# Computed substitutions in a 71-residue minibinder against a putative replication factor A protein 3

## Sequences and site

The target is the putative replication factor A protein 3 from *Hamiltosporidium magnivora*, possibly one domain of it. In better-studied organisms, this protein is the smallest subunit of a complex that binds single-stranded DNA.

Target sequence: MFINKDSLKNHINETVQIIGKVSRIEPPLIFLNTPEGDIKVTFVNLHKYTKSYICVTGKVQQDLTIQEIHVDHMGDNFDVEVYERIDK

Starting binder sequence: MRIEEKIRGGKRMFIFYLPKKDNPNEESLVVLNLAGLSKNEVIAILKKMKAKTREEQILALKKLRKIVLSQ

The two are predicted to dock like this:
């Protein structure tokens, strides 16, 4: 189940999947824009991040950052309209 | 609709390819995690819905997600 920002506090120390658009990179952090706001991800390897949607699989930390396990790049063809309609 | 399955960190995710709104000869994609379902189960469920248009496919995916959440 993909997690939104408001649910992160319920999943501390759990592995979650979240989708968002890369908005800012401040090593070692990536900021993912989501409808609820930005989520901070601590990345493992510097990826070529573009302003596109990515799916992060990672472990929720107590400070509500996510420690990256894997990143899947969704590319320019991600259908945000459909995703928002079915994820509600 | 085309479906791909990927496993990441012990979590299963499905990529669904849908016709684009403005150009049905091109595809866009959406991703869902559907815990507890195999790819074959997802395909079987979606085949029963017989969704042809983009809007029907969106509704089919929404129904599929509700089935998973009700478990």
């Amino acid at each position: 189940m993909f997690i939104n920002k408001d649910s992160l506090k319920n999943h501390i120390n759990e592995t979650v999947q979240i989708i968002g658009k890369v908005s800012r990179i401040e090593p070692p952090l990536i900021f993912l824009n989501t409808p609820e706001g930005d989520i901070k991800v601590t990345f493992v390897n510097l990826h070529k991040y573009t302003k596109s949607y990515i799916c992060v699989t990672g472990k929720v930390q107590q400070d509500l950052t996510i420690q990256e396990i894997h990143v899947d790049h969704m590319g320019d063809n991600f259908d945000v309209e459909v995703y928002e309609r079915i994820d509600k | 609709m085309r479906i791909e399955e990927k496993i990441r960190g012990g979590k299963r995710m499905f990529i669904f390819y849908l016709p684009k709104k403005d150009n049905p000869n091109e595809e866009s994609l959406v991703v869902l995690n559907l815990a507890g379902l195999s790819k074959n189960e997802v395909i079987a469920i979606l085949k029963k819905m017989k969704a042809k248009t983009r809007e029907e496919q969106i509704l089919a995916l929404k129904k599929l997600r509700k089935i998973v959440l009700s478990q």

Structures and binding effects alike are computed, not measured: plausible, but only predictions.

The binder covers the target with three strands and its second helix. On strand 1, binder R8 pairs with target D72 and also touches T57 and H70. On strand 3, residues 28 to 33 run past target N77, F78 and D79 and reach M1 and F2. On helix 2, R54 forms salt bridges with D79 and E81, E55 pairs with R85, and I58 packs on V82 and R85. Further along that helix, L61, K62 and R65 gather around target I86. The site thus mixes greasy patches (M1, F2, M74, F78, V82, I86) with acidic residues (D72, D79, E81, D87).

## Helix 2 and the strands beside it

The first variant carries two substitutions on helix 2, R to Y at position 54 and R to Y at position 65. In the starting design, R54 bridges target D79 and E81, while R65 packs on I86 and D87 and forms a salt bridge with D87. Predicted status of the pair: affinity diminished versus the starting design, which remains the current lead. Y54 keeps only a hydrogen bond to D79, and Y65 still packs on I86 and D87, with a hydrogen bond to D87. A likely contributor is the lost charge pairing at position 54, since neutral tyrosine cannot replace it, but the two changes are not separated.

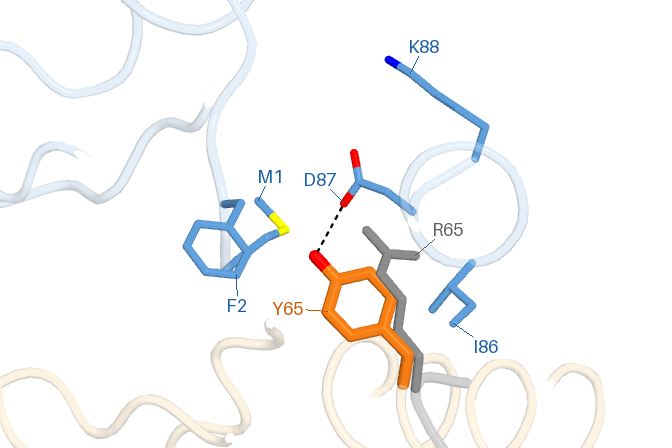
Close-up of R to Y at position 65, with the old side chain in gray, the new one in orange and target residues M1, F2, I86, D87 and K88 in blue. Only one of the repeated predictions is pictured each time, with dashes for its possible hydrogen bonds; some don't hold up in repeat predictions, and the text doesn't count them.

The next variant combines K to P at position 11 with N to K at position 33. K11, on strand 2, packs on target T15 and Q17. N33, on strand 3, packs on M1 and F2 and hydrogen-bonds to the M1 backbone and to Q17. Against the current lead, this pair is predicted to leave a poorer binder, so neither change is kept. P11 has no lasting contact with the target, and K33 packs only on F2. A charged lysine is probably a weaker match for the greasy M1 and F2, though the loss at position 11 may matter as well.

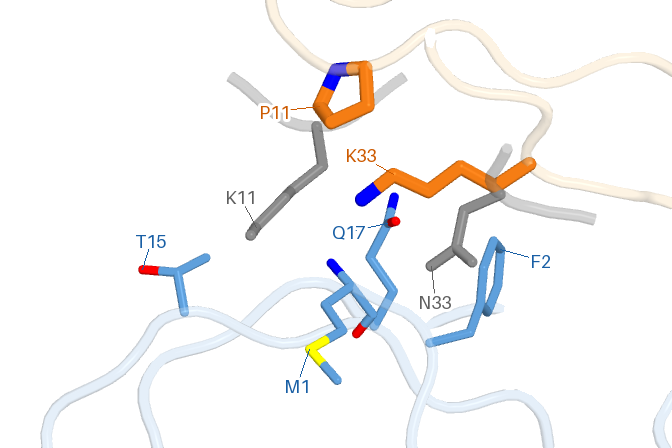
Close-up of N to K at position 33 and K to P at position 11, with target residues M1, F2, T15 and Q17.

## Strand 3 along N77 to D79

Here K to E at position 20 is paired with L to I at position 29. K20, in a loop, hydrogen-bonds to target N77. L29 packs on M74 and F78, and its backbone hydrogen-bonds with N77 and D79. Given both substitutions, the model would expect binding that is greatly diminished, and the lead stands. The prediction does not settle on a placement for this variant, so there are no new contacts to interpret. Reversing the charge at position 20, near the target's acidic D79 and E81, may contribute, but the share of each change is unknown.

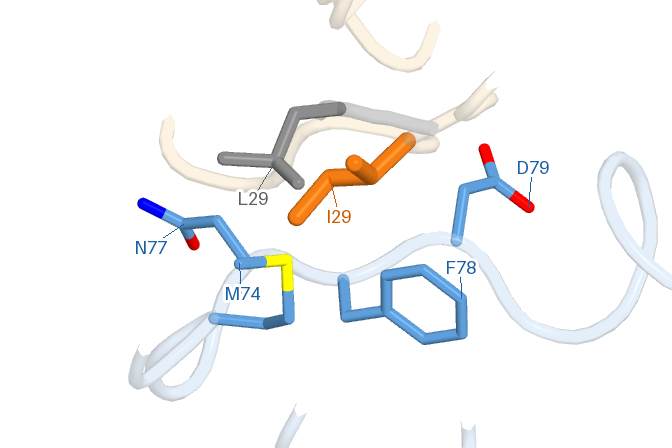
Close-up of L to I at position 29, the variant laid onto the earlier design's pose, with target residues M74, N77, F78 and D79.

A single substitution, L to K at position 29, tests the same leucine, with its packing on M74 and F78 and its backbone bonds to N77 and D79. Our calculations indicate that it is roughly neutral toward complex formation with the target, and the lead is left as it was. K29 keeps the backbone bonds, packs on M74 and N77, and adds a hydrogen bond to the M74 backbone. The F78 contact goes, as does K20's bond to N77. Lysine's long carbon chain probably makes up for part of the lost leucine packing.

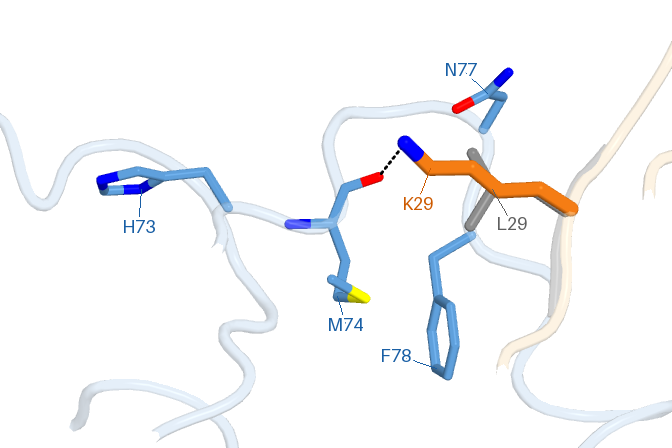
Close-up of L to K at position 29, with target residues H73, M74, N77 and F78.

E to I at position 27 now joins L to D at position 29. E27, on strand 3, only grazes target N77, while L29 has the contacts already described. The interface after this pair is predicted to be far less stable, and the lead does not change. No trustworthy arrangement emerges for either new side chain. Aspartate places a negative charge close to target D79, a plausible source of repulsion, although the change at position 27 cannot be excluded.

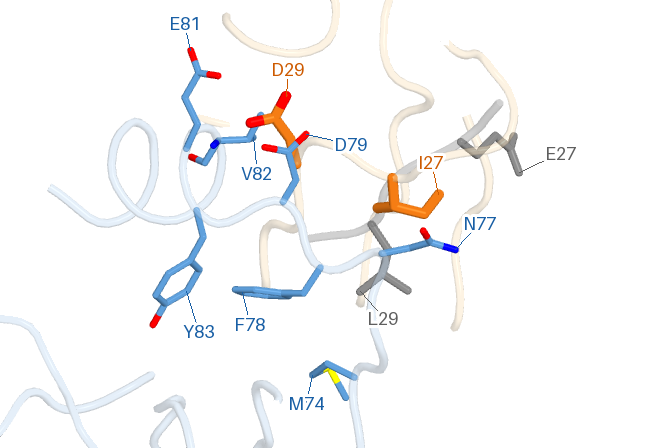
Close-up of L to D at position 29 and E to I at position 27, the variant laid onto the earlier design's pose, with target residues M74, N77, F78, D79, E81, V82 and Y83.

Another variant has the same L to D at position 29, this time with G to K at position 9. G9 sits in a loop and makes only slight contact with target T15 and T57. Predicted status of this pair: affinity strongly diminished versus the lead, which is retained. Again the modelled complex is too uncertain to assign contacts. Aspartate at position 29 is common to both failed pairs, which fits the idea of repulsion from D79, but it is never tested alone.

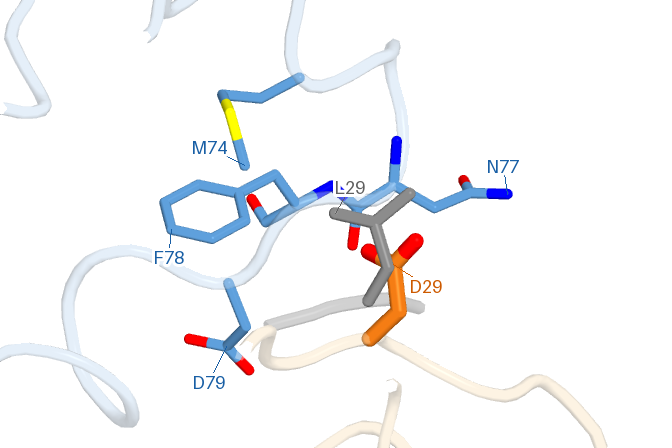
Close-up of L to D at position 29, with target residues M74, N77, F78 and D79.

## Helix 2 near I86, and its neighbors

R to Q at position 65 returns to the helix 2 arginine that packs on target I86 and D87 and forms a salt bridge with D87. Against the current lead, this substitution is predicted to leave a better binder, and Q65 is carried forward. Q65 still packs on I86 and swaps the salt bridge for a hydrogen bond to the D87 backbone. Elsewhere, L69 now packs on D87 and K88, and V31 on Y83, while M13 loses C55 and both L29 and V31 lose M74. Glutamine's polar amide seems to suit this spot without a full charge, and the added L69 contacts may help.

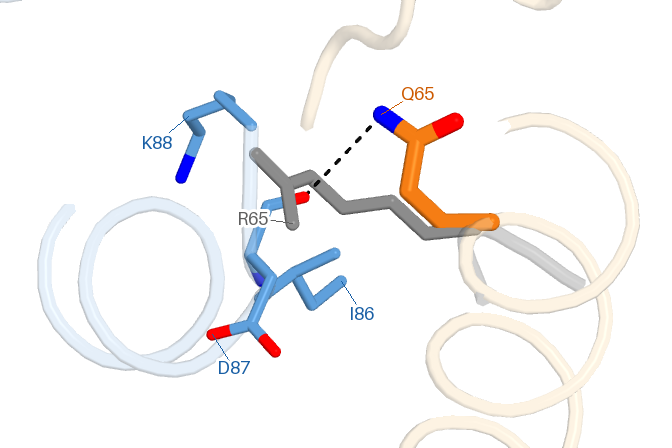
Close-up of R to Q at position 65, with target residues I86, D87 and K88.

The next variant pairs R to S at position 8 with I to L at position 58. R8 packs on target T57, H70 and D72, with a hydrogen bond to H70 and a salt bridge to D72. I58 packs on V82 and R85. Given this pair, the model would expect binding that is greatly diminished, so the lead with Q65 stays. The binder's placement becomes uncertain, leaving no contacts to compare. Serine is short and uncharged, so it cannot replace the arginine's pairing with D72, though the effect of leucine at position 58 is not isolated.

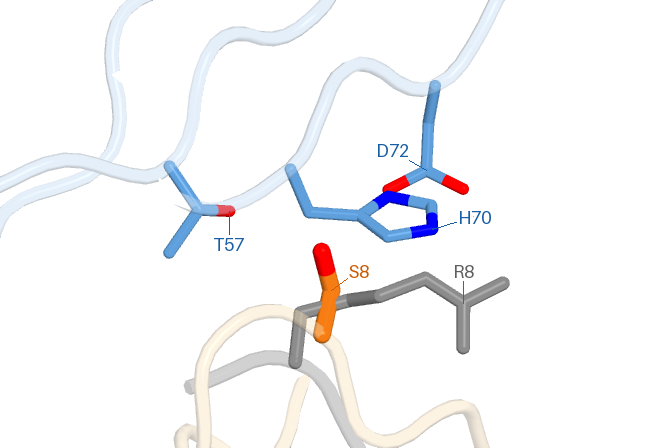
Close-up of R to S at position 8, the variant laid onto the earlier design's pose, with target residues T57, H70 and D72.

N to D at position 33 and I to R at position 58 come together next. In the current lead N33 packs on target M1 and F2, and I58 on V82 and R85. Our calculations indicate that the pair strongly disfavors complex formation with the target, and neither change is adopted. No dependable pose is found. Both substitutions put a charge where the old residue met greasy surface, and R58 would also face the like-charged R85; either could be responsible.

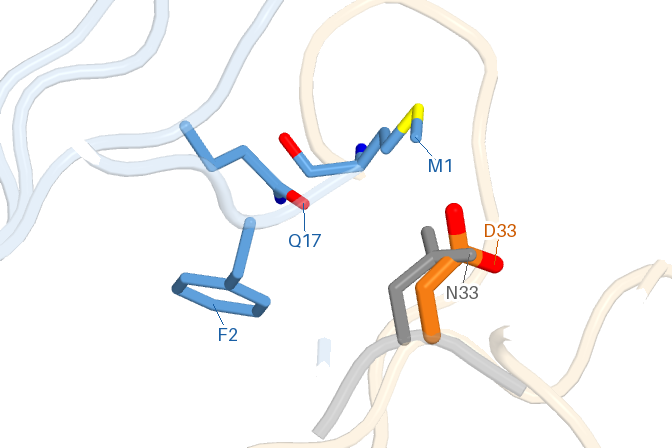
Close-up of N to D at position 33, the variant laid onto the earlier design's pose, with target residues M1, F2 and Q17.

## Strand 1, strand 2 and the V82 patch

K to R's reverse, R to K at position 8, stands alone in this variant. The arginine it replaces touches T57, H70 and D72, bonding to H70 and pairing with D72. The interface with the target is predicted to be less stable than before, and R8 stays. K8 packs only on D72. The positive charge is kept, so the likely loss is arginine's larger, more versatile end group.

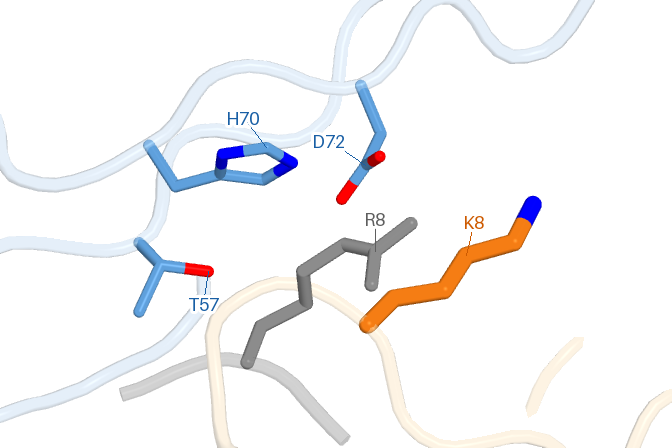
Close-up of R to K at position 8, with target residues T57, H70 and D72.

V to T at position 30 is combined with Q to D at position 65. V30 packs on target V82 and Y83, while Q65 packs on I86 and hydrogen-bonds to the D87 backbone. Predicted status of the pair: affinity greatly diminished versus the lead, which is unchanged. T30 packs on V82 and bonds to the Y83 backbone, whereas D65 keeps only I86. L18 also loses V82, and L69 loses D87 and K88. A negative charge near D87 is a plausible problem, but threonine's part remains open.

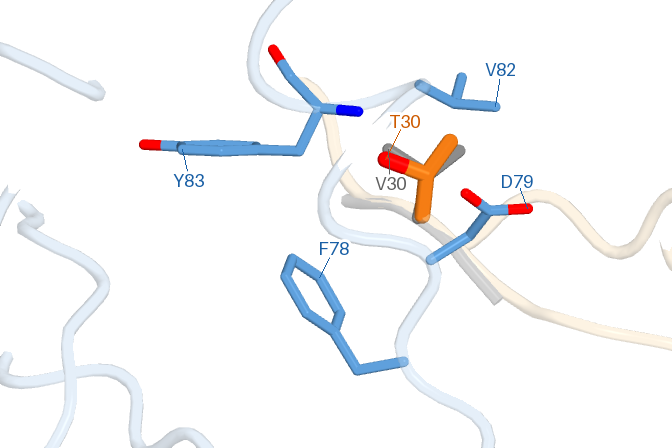
Close-up of V to T at position 30, with target residues F78, D79, V82 and Y83.

L to Q at position 18 is a lone change on strand 2, where the leucine packs on target V82. Against the current lead, it is predicted to leave a much poorer binder, so L18 remains. The complex is no longer placed with confidence. Exchanging a greasy side chain for a polar amide against V82 is the likely fault, although one small contact seems little to account for so large an effect.

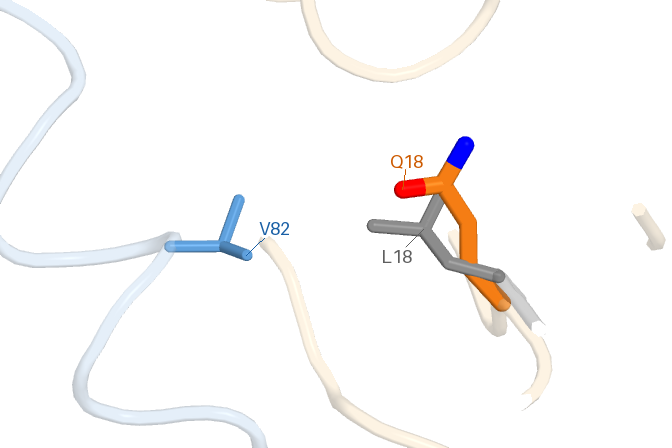
Close-up of L to Q at position 18, the variant laid onto the earlier design's pose, with target residue V82.

K to Y at position 6 alters strand 1, where the lysine lies near target D72 with only marginal contact. Given this substitution, the model would expect binding that is greatly diminished, and K6 is kept. The predicted pose is unreliable. Tyrosine removes a positive charge beside an acidic residue, which may matter, but the old contacts alone do not explain the size of the drop.

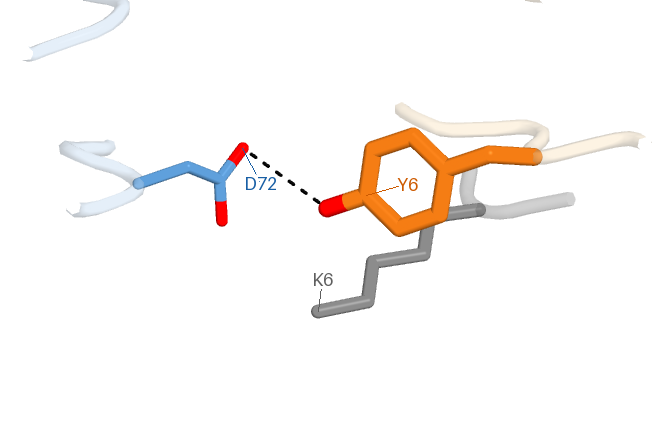
Close-up of K to Y at position 6, with target residue D72.

## Both ends of strand 3, the helix and R8

L to P at position 29 is joined by N to I at position 33. In the lead, L29 packs on target F78 and shares backbone hydrogen bonds with N77 and D79, while N33 packs on M1 and F2. Our calculations indicate that the pair favors complex formation with the target, and both changes enter the lead beside Q65. P29 packs on N77 and F78 and keeps the backbone bond with D79 but not with N77. I33 still packs on M1 and F2. K6 gains a salt bridge with D72, M13 packs on D72 and V31 on F78, while K11 loses T15. Greasy isoleucine against M1 and F2 is a sensible match, but the gain cannot be divided between the two positions.

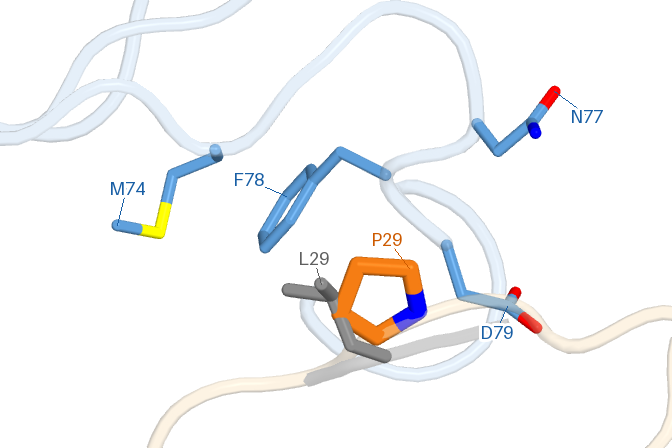
Close-up of L to P at position 29, with target residues M74, N77, F78 and D79.

On helix 2, Q to P at position 65 accompanies L to V at position 69. Q65 packs on target I86 and bonds to the D87 backbone; L69 packs on D87 and K88. The interface after this pair is predicted to be far less stable, and the lead is kept. Neither P65 nor V69 holds a lasting contact. K62 gains I86, but K6 and M13 lose D72, and L18 loses V82. Proline commonly disrupts helices, a likely factor here, with valine's smaller size a possible second.

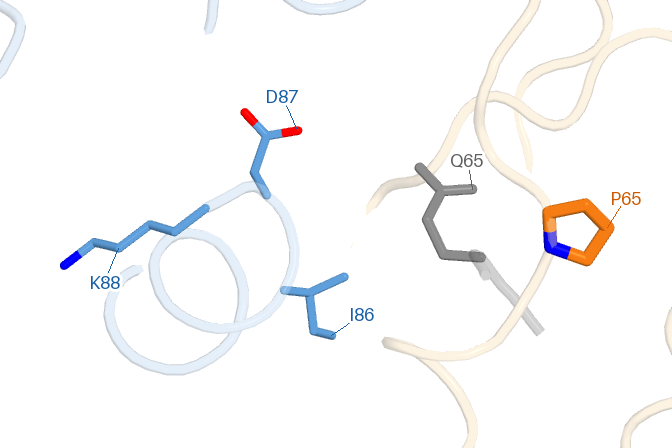
Close-up of Q to P at position 65, with target residues I86, D87 and K88.

R to H at position 8 changes the strand 1 arginine, which in the lead packs on target H70 and D72 and pairs with D72. Predicted status of this substitution: affinity greatly diminished versus the lead, so R8 is retained. No clear pose is available for H8. Histidine is shorter and usually mostly neutral, so it probably makes a poor partner for D72.

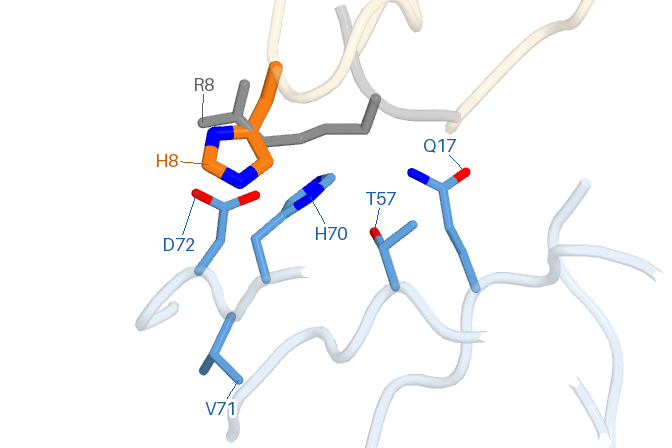
Close-up of R to H at position 8, with target residues Q17, T57, H70, V71 and D72.

## The final complex

The overall best design is the starting binder with Q65, P29 and I33, and it is predicted to bind far better than the start.

Final binder sequence: MRIEEKIRGGKRMFIFYLPKKDNPNEESPVVLILAGLSKNEVIAILKKMKAKTREEQILALKKLQKIVLSQ

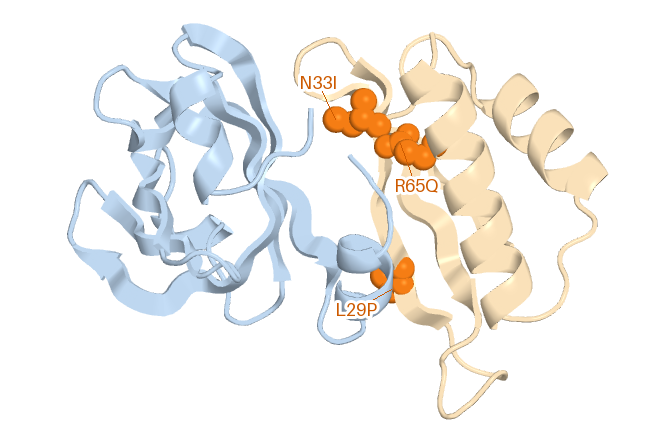
The whole final complex, with the target in pale blue, the binder in pale orange and the side chains that differ from the start as orange spheres.

## What this target wants from a binder

The predictions favor arginine at position 8, facing D72 and H70: lysine is worse, histidine far worse, and serine fails in company with another change. Lysine at position 6 is also favored over tyrosine. Leucine at position 18 should stay greasy against V82.

On strand 3, position 29 tolerates lysine and accepts proline in a successful pair, while both pairs containing aspartate fail. The backbone bond with D79 appears in every well-placed variant there, so it seems worth preserving. At position 33, next to M1 and F2, isoleucine belongs to the same successful pair, whereas lysine and aspartate appear only in weaker ones; greasy is the safer choice.

On helix 2, position 65 favors a neutral, polar glutamine that reaches I86 and the D87 backbone. Tyrosine, aspartate and proline there all occur in poorer pairs. R54 against D79 and E81, I58 against V82, and L69 against D87 and K88 are best left alone, though their replacements were never tested singly. In general, the predictions favor positive charge near D72, D79 and E81, greasy side chains over M1, F2 and V82, and no added negative charge near D79 or D87.